# Swapping residues on a helical minibinder for a bacterial SLT domain protein

The starting design was a 64-residue minibinder modelled with two helices lying against its target, a bacterial transglycosylase SLT domain-containing protein. The structures here were all predicted, and effects on binding were read from their interface scores, with nothing measured.

Target sequence: MGLIAKKIEFPEGLEPLPFDPKSGALERARLYWPIFNLAARAVDMQPHVLAAIGYRETRIQNILGDGGRGHGIMQLDTGSFRGLFQPGMPVWFWKEPTINIPCGAQCWQDKFNYLGTNTDLAGPALFWFATAAYNCGEGNMSKVWSAYQGELAGLDIWNPRFWEICDSRTTGHDYAVEVFRHYLWLLEQFPE

Starting design: MSIKDAKREVLRAKARFDRRLRRFEASDDDDDDDEEELAALSRDLEELGEAVFALLRAIRRSRR

Folding the sequences together gives this model.
């Protein structure tokens, strides 16, 4: 399931974006690749997208972020999956990459399914919206779709106006586009 | 399956994967049955992933 066909030239603003070479993130992506691959397969997404999300969230580091609310590589929090942090589960459990990454994939799938049911988005556009929803929530992305659905019908993911709309409620207004640019670069690093 | 039981199964699968991984990393002989051992590691990782998704389903059912 590739999000795009092979593409030789990319529009300005959508060029592949390497990981920061000083971060060690490519090495961590290689280390965790079997986990990314397993988790992505389970939810019918490419591991490259999942790893790109992990990079945008933490540079693929097993940390507590967002004032301690975000857990692990995929930054799971109480909004990621209802009931995730129920009493009696230690913090290390939800940070553990072999647990954290599959949980992140399920979170993405839940948003993909919600938006697939509640919008007329499909294909790559739906993937972009689900990715944005990983950051800002499917409620916000439903509102974006409702507000812009007429305009979106004439756009595709290669149009800068699509990126602007998709990211209109995301952190920095560039979450989905940066994840996608990292995804494009990861396709070069992990063919297949 | 209860959430407690599902959590226990994740921990059991995790321990099994970790033990096999440590044995694989400690091995000096990287040409003996490495393909079989990598396949076994992959199977353990798949079982761990399945246990994690089962835990999430159990959590979802308890919150409905």
């Amino acid at each position: 399931m590739g999000l795009i066909a092979k593409k030789i030239e990319f529009p300005e603003g959508l060029e592949p974006l390497p990981f920061d070479p000083k971060s060690g993130a490519l090495e961590r992506a290689r280390l965790y690749w079997p986990i990314f691959n397993l988790a992505a397969r389970a939810v019918d997404m490419q591991p490259h997208v999942l790893a790109a999300i992990g990079y945008r969230e933490t540079r693929i580091q097993n940390i507590l972020g967002d004032g301690g609310r975000g857990h692990g590589i995929m930054q799971l929090d109480t909004g990621s999956f209802r009931g995730l942090f129920q009493p009696g589960m230690p913090v290390w459990f939800w940070k553990e990459p072999t647990i954290n990454i599959p949980c992140g994939a399920q979170c993405w799938q839940d948003k993909f399914n919600y938006l697939g049911t509640n919008t007329d988005l499909a294909g790559p556009a739906l993937f972009w919206f689900a990715t944005a929803a990983y950051n800002c929530g499917e409620g916000n992305m439903s509102k974006v779709w409702s507000a812009y659905q007429g305009e979106l019908a004439g756009l595709d993911i290669w149009n800068p106006r699509f990126w602007e709309i998709c990211d209109s409620r995301t952190t920095g207004h560039d979450y989905a586009v940066e994840v996608f640019r990292h995804y494009l670069w990861l396709l070069e690093q992990f063919p297949e | 399956m209860s959430i407690k039981d599902a959590k226990r199964e994740v921990l059991r699968a995790k321990a099994r994967f970790d033990r096999r991984l440590r044995r694989f990393e400690a091995s000096d002989d990287d040409d003996d049955d490495d393909e079989e051992e990598l396949a076994a590691l992959s199977r353990d990782l798949e079982e761990l992933g399945e246990a994690v998704f089962a835990l999430l389903r159990a959590i979802r059912r308890s919150r409905r």

The binder's first helix ran along the target from Gln86 to Ile99. Its second helix stretched from the target's Pro34 and Ile35, across Pro102, to the loop holding Phe81 and Arg82. Much of the contact was hydrophobic, with salt bridges to the target's Arg41, Glu96 and Asp110. Each trial made one swap in the running best, initially this design.

## The second helix, from Leu45 to Leu55

Trial 1 was E46S. The binder's Glu46 had rested against the target's Leu38 and formed a salt bridge with Arg41. The variant was expected to be a weaker binder and was set aside. Serine only grazed Leu38, and elsewhere the binder's Ile59 picked up the target's Leu84 while its Arg63 left Arg82. Short and uncharged, serine could not replace the salt bridge, which probably explained the drop.

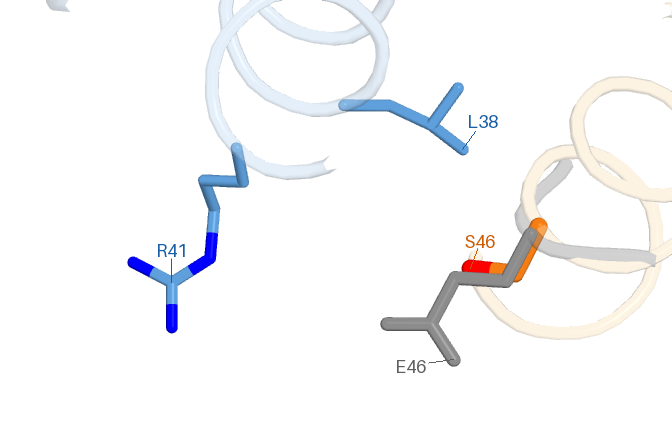
E46S beside the target's Leu38 and Arg41, with the old side chain gray, the new one orange and target residues blue. Only one of the repeated predictions is pictured each time, with dashes for its possible hydrogen bonds; the text goes by what most predictions agree on, which may be fewer bonds.

In trial 2, F53A replaced the binder ring that sat against the target's Ala42, Pro102 and Gln106. This was predicted to be severely damaging. No reliable bound arrangement emerged, so there were no new contacts to read. A lone methyl group presumably left too much of this surface uncovered.

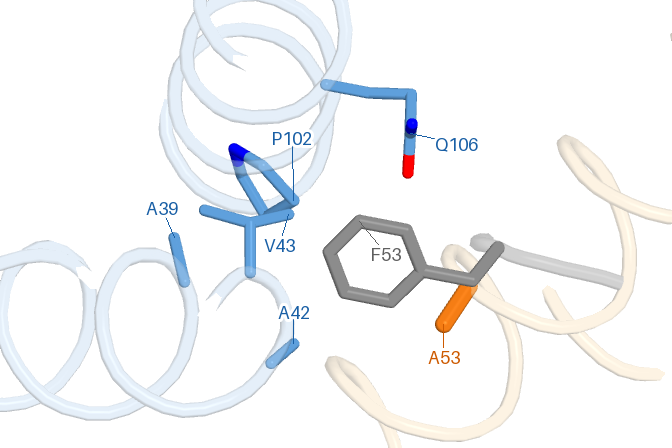
F53A with the target's Ala42, Pro102 and Gln106.

The binder's Leu45, which touched the target's Pro34 and Ile35, became phenylalanine in trial 3 (L45F). Predicted binding weakened sharply, and the binder could not be placed with confidence. Both residues are hydrophobic, so shape was the likelier problem: a rigid ring may not have fitted where leucine did.

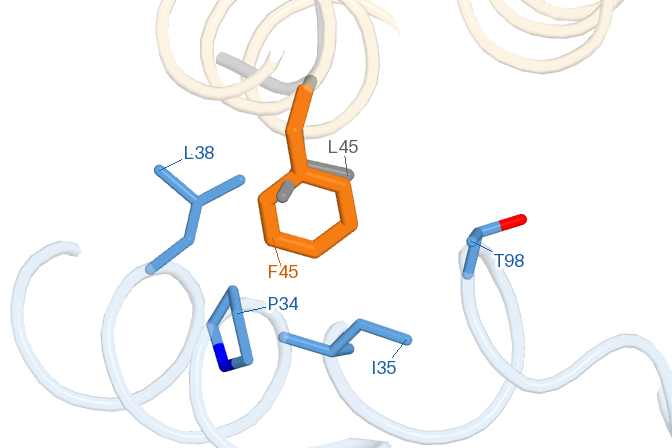
L45F near the target's Pro34, Ile35 and Leu38.

Trial 4, L55S, changed a binder leucine lying against the target's Met89 and Phe93. It was far inferior by the score and gave no trustworthy complex. A small polar side chain would be a poor partner for methionine and an aromatic ring, and serine also favors helices less than leucine does.

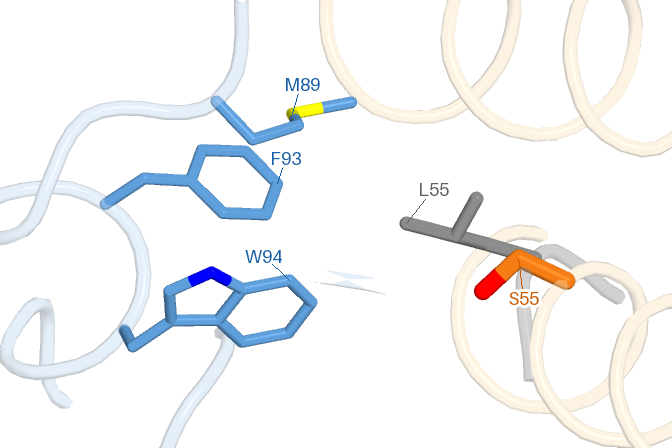
L55S with the target's Met89, Phe93 and Trp94.

V52A, in trial 5, shortened the binder residue that met the target's Ile99 and Pro102. The variant was expected to be a much weaker binder, and its placement was uncertain. Alanine suits helices well, so the likely cause was a gap left by valine's two missing methyl groups.

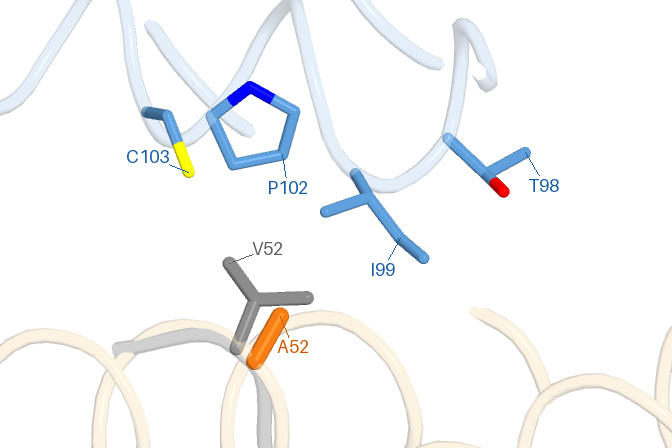
V52A laid onto the earlier design's pose, near the target's Ile99 and Pro102.

## Around the target's Glu96, Thr98 and Pro102

Trial 6 made K14P in the binder's first helix, where Lys14 had lain against the target's Glu96 and formed a salt bridge with it. The swap was predicted to weaken binding drastically, with no dependable docking. Proline removes the charge and also disrupts a helix's backbone hydrogen bonding, and this trial could not separate the two effects.

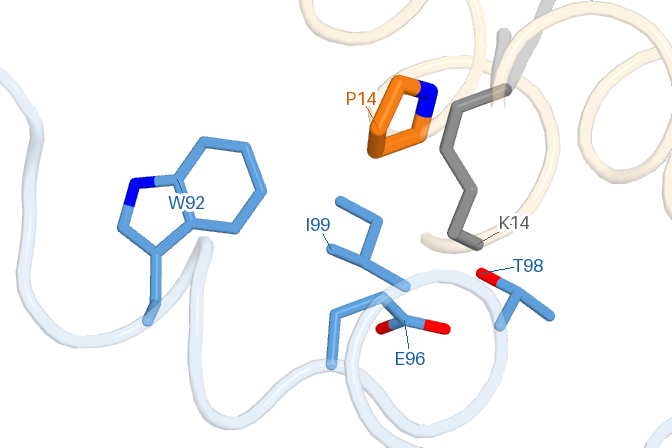
K14P near the target's Trp92 and Glu96.

Trial 7 returned to the binder's Phe53 and its contacts with the target's Ala42, Pro102 and Gln106, this time with F53V. The result was far inferior by the score, and no convincing complex formed in the model. Valine offered more hydrophobic surface than alanine but probably still lacked the reach.

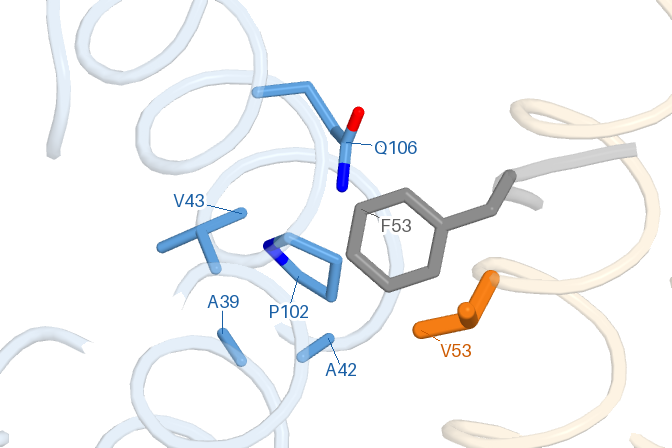
F53V among the target's Ala42, Val43, Pro102 and Gln106.

In trial 8, F53L put leucine in place of the same ring, against the same target residues. It too was predicted to be highly damaging and left the binder's position unresolved. Taken together, alanine, valine and leucine suggested that hydrophobicity alone was not enough here. The site seemed to need phenylalanine's size or flat face, which can stack against a proline ring.

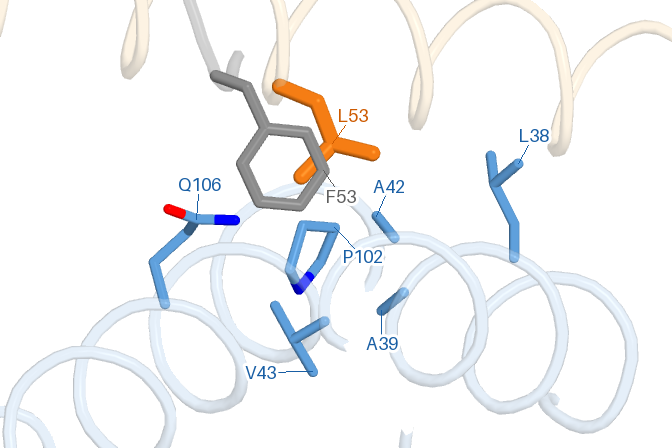
F53L with the target's Ala42, Pro102 and Gln106.

Trial 9 was L48H, at a binder position where leucine had touched only the target's Thr98. This swap was predicted to strengthen binding, and it became the running best. His48 hydrogen-bonded to Thr98 while lying against both Thr98 and Ile99. Threonine is partly polar and partly hydrophobic, and histidine plausibly served both sides of it. The gain came even though the binder's Phe53 lost touch with the target's Gln106, and its Arg63 with Arg82.

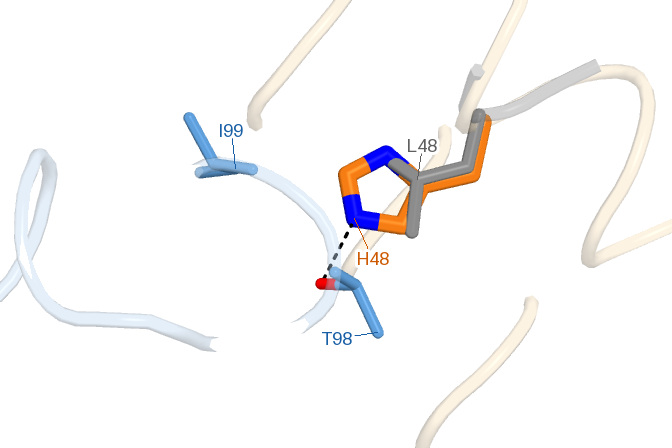
L48H beside the target's Thr98 and Ile99.

With His48 in place, trial 10 reversed a charge through K14E. In the running best, the binder's Lys14 touched the target's Trp92 and kept its salt bridge to Glu96. The variant was expected to be a far weaker binder, and no credible arrangement was found. Glutamate is comfortable in helices, so repulsion from Glu96 was the natural reading. Both swaps at this position had removed the positive charge.

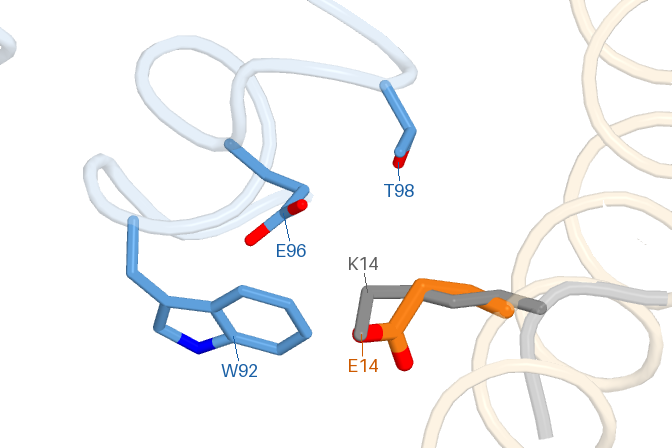
K14E with the target's Trp92 and Glu96.

## Along the target's Phe81 to Phe93 and nearby Asp110

K7Y followed in trial 11. The binder's Lys7 had begun with a hydrogen bond to the target's Gly88 backbone and contacts with Met89 and Phe93, but in the running best it touched only Met89. The swap was predicted to be advantageous and was carried forward alongside L48H. Tyr7 reached both Met89 and Phe93, whose sulfur and ring are good partners for an aromatic side chain. The binder's Arg63 also regained the target's Arg82 and hydrogen-bonded to its backbone, so some of the benefit may have been indirect.

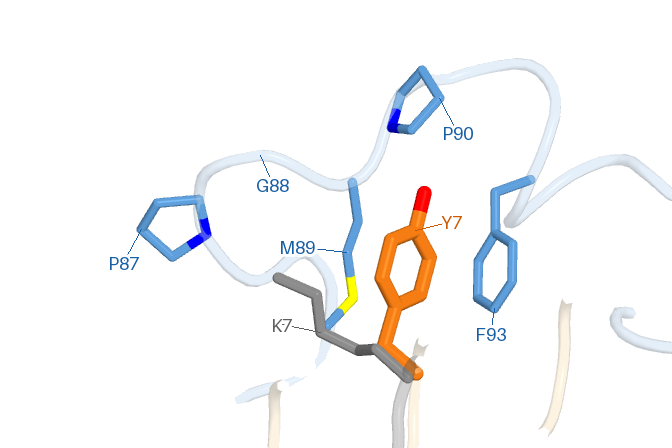
K7Y near the target's Gly88, Met89 and Phe93.

Trial 12, R60K, concerned a binder arginine that leaned on the target's Phe81 and formed a salt bridge with Asp110. The swap was predicted to be tolerated, with no clear gain, so arginine stayed. Lysine kept both interactions, suggesting that a long side chain with a positive tip was sufficient.

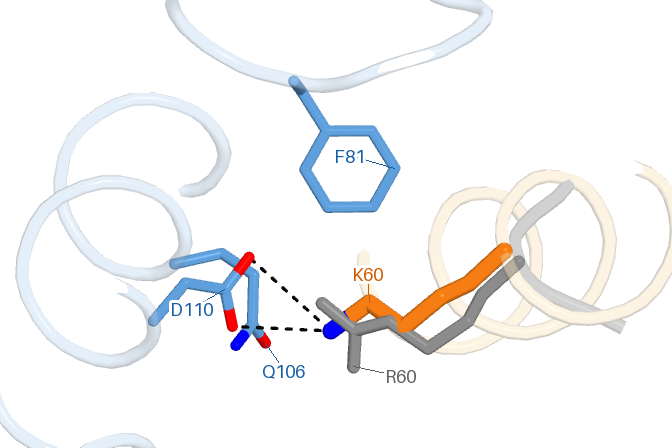
R60K with the target's Phe81, Gln106 and Asp110.

In trial 13, R63M replaced the binder arginine that touched the target's Arg82 and hydrogen-bonded to its backbone, at the price of bringing like charges together. Predicted binding was about unchanged, and the swap was not kept. Methionine rested against Arg82 and Gly83. Losing the hydrogen bond may have been offset by relieving the repulsion.

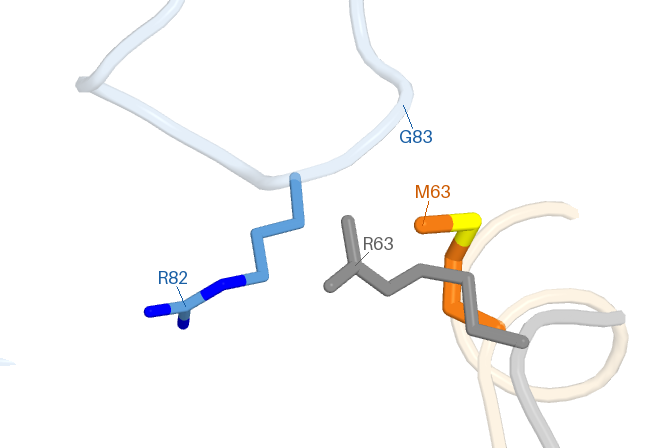
R63M beside the target's Arg82 and Gly83.

Trial 14 tested L55I, where the binder's Leu55 now contacted only the target's Phe93. It was predicted to weaken binding greatly, and the model gave no settled placement. That lone contact did not explain so large an effect. Isoleucine matches leucine in size but branches next to the backbone, which may have upset local packing or the helix. Along with the serine result, this pointed to a need for leucine's particular shape.

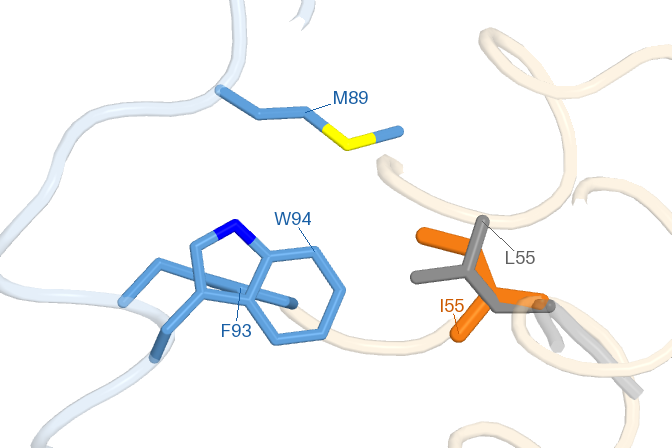
L55I near the target's Met89, Phe93 and Trp94.

I3V, in trial 15, trimmed the binder residue touching the target's Gln86. It was roughly level by the score, and the running best kept Ile3. Valine still reached Gln86, so the extra carbon seemed to matter little. The binder's Arg63 lost its hydrogen bond to the target's Arg82 backbone without an evident penalty.

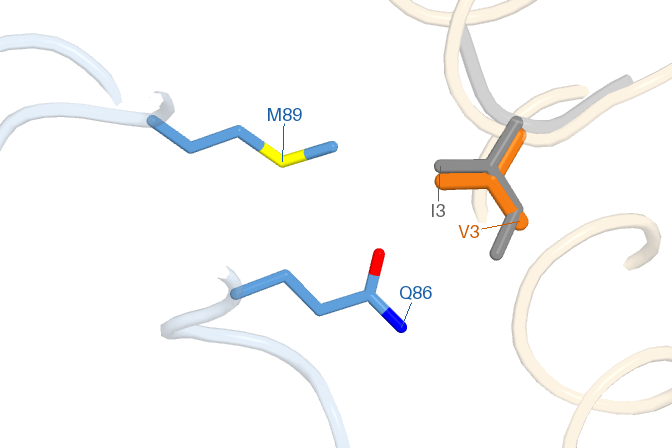
I3V with the target's Gln86 and Met89.

Trial 16, Y7L, exchanged the binder ring lying against the target's Met89 and Phe93 for an aliphatic side chain. The variant was expected to be a weaker binder, so tyrosine was retained. Leucine touched the same residues, but the binder's Ile3 and Ile59 both lost the target's Gln86. Since tyrosine had outscored both lysine and leucine, its broad ring may have filled this site better and helped seat the neighboring contacts.

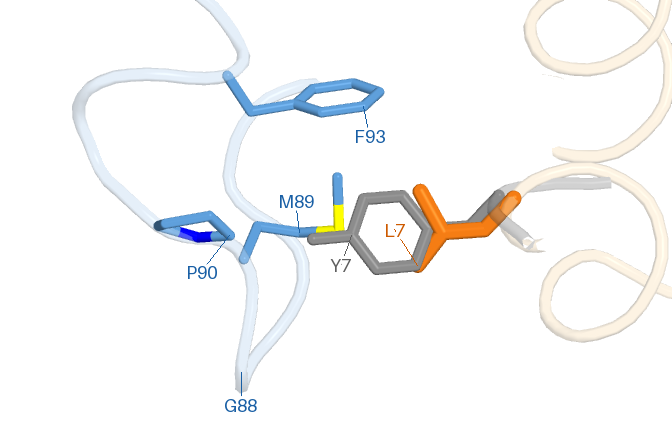
Y7L near the target's Met89, Pro90 and Phe93.

In trial 17, I59Y enlarged the binder residue nestled against the target's Phe81, Gly83 and Gln86. This was inferior by the score and was not adopted. Tyrosine gave up those partners for Leu84. The binder's Arg60 moved from the target's Phe81 to Gln106, its Ile3 left Gln86, and its Arg63 lost the backbone hydrogen bond. The ring was probably too bulky for isoleucine's spot and shifted the fit along the loop.

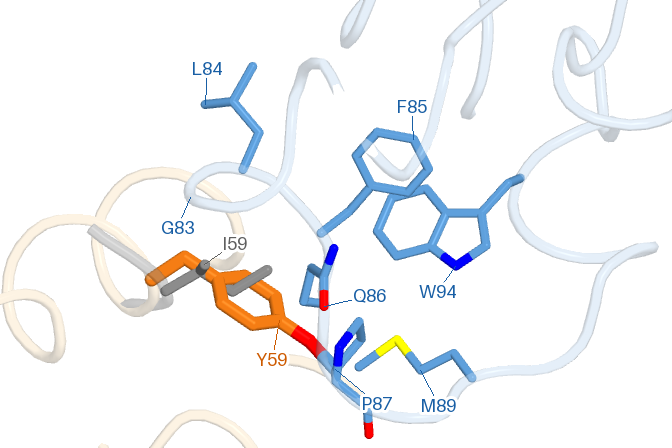
I59Y with the target's Gly83, Leu84 and Gln86.

## The whole interface

The best design overall was K7Y+L48H, which had a confidently modelled interface and was expected to be a stronger binder than the start.

Final design: MSIKDAYREVLRAKARFDRRLRRFEASDDDDDDDEEELAALSRDLEEHGEAVFALLRAIRRSRR

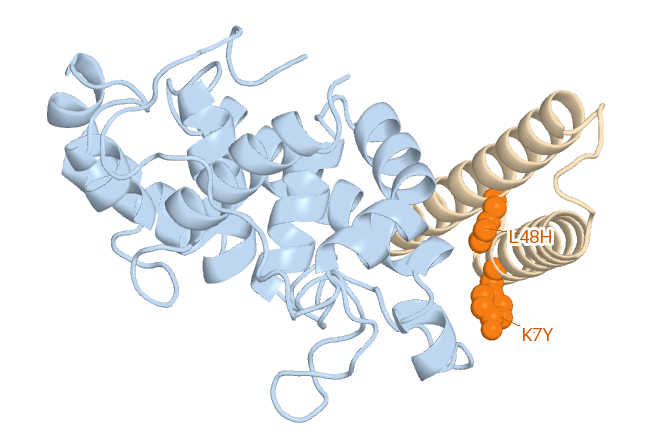
The whole final complex, with the target pale blue, the binder pale orange and the side chains that differ from the start as orange spheres.

The predictions favored a closely fitted hydrophobic core on the binder's second helix: Leu45 against the target's Pro34 and Ile35, Val52 against Ile99 and Pro102, Phe53 against Ala42 and Pro102, and Leu55 against Phe93. The binder's Val10, Leu11 and Leu56 also made hydrophobic contacts but were never varied.

Around that core, the models preferred an aromatic ring at binder position 7 for the target's Met89 and Phe93, and a hydrogen-bonding histidine at 48 for Thr98. They also favored complementary charges: the binder's Lys14 for the target's Glu96, Glu46 for Arg41, and arginine or lysine at 60 for Asp110. Binder positions 3 and 63 each tolerated the one alternative tried.

The predictions argued against shrinking binder residues 52 or 53, putting serine or isoleucine at 55, adding large rings at 45 or 59, giving up the salt bridge at 46, and placing proline or a negative charge at 14.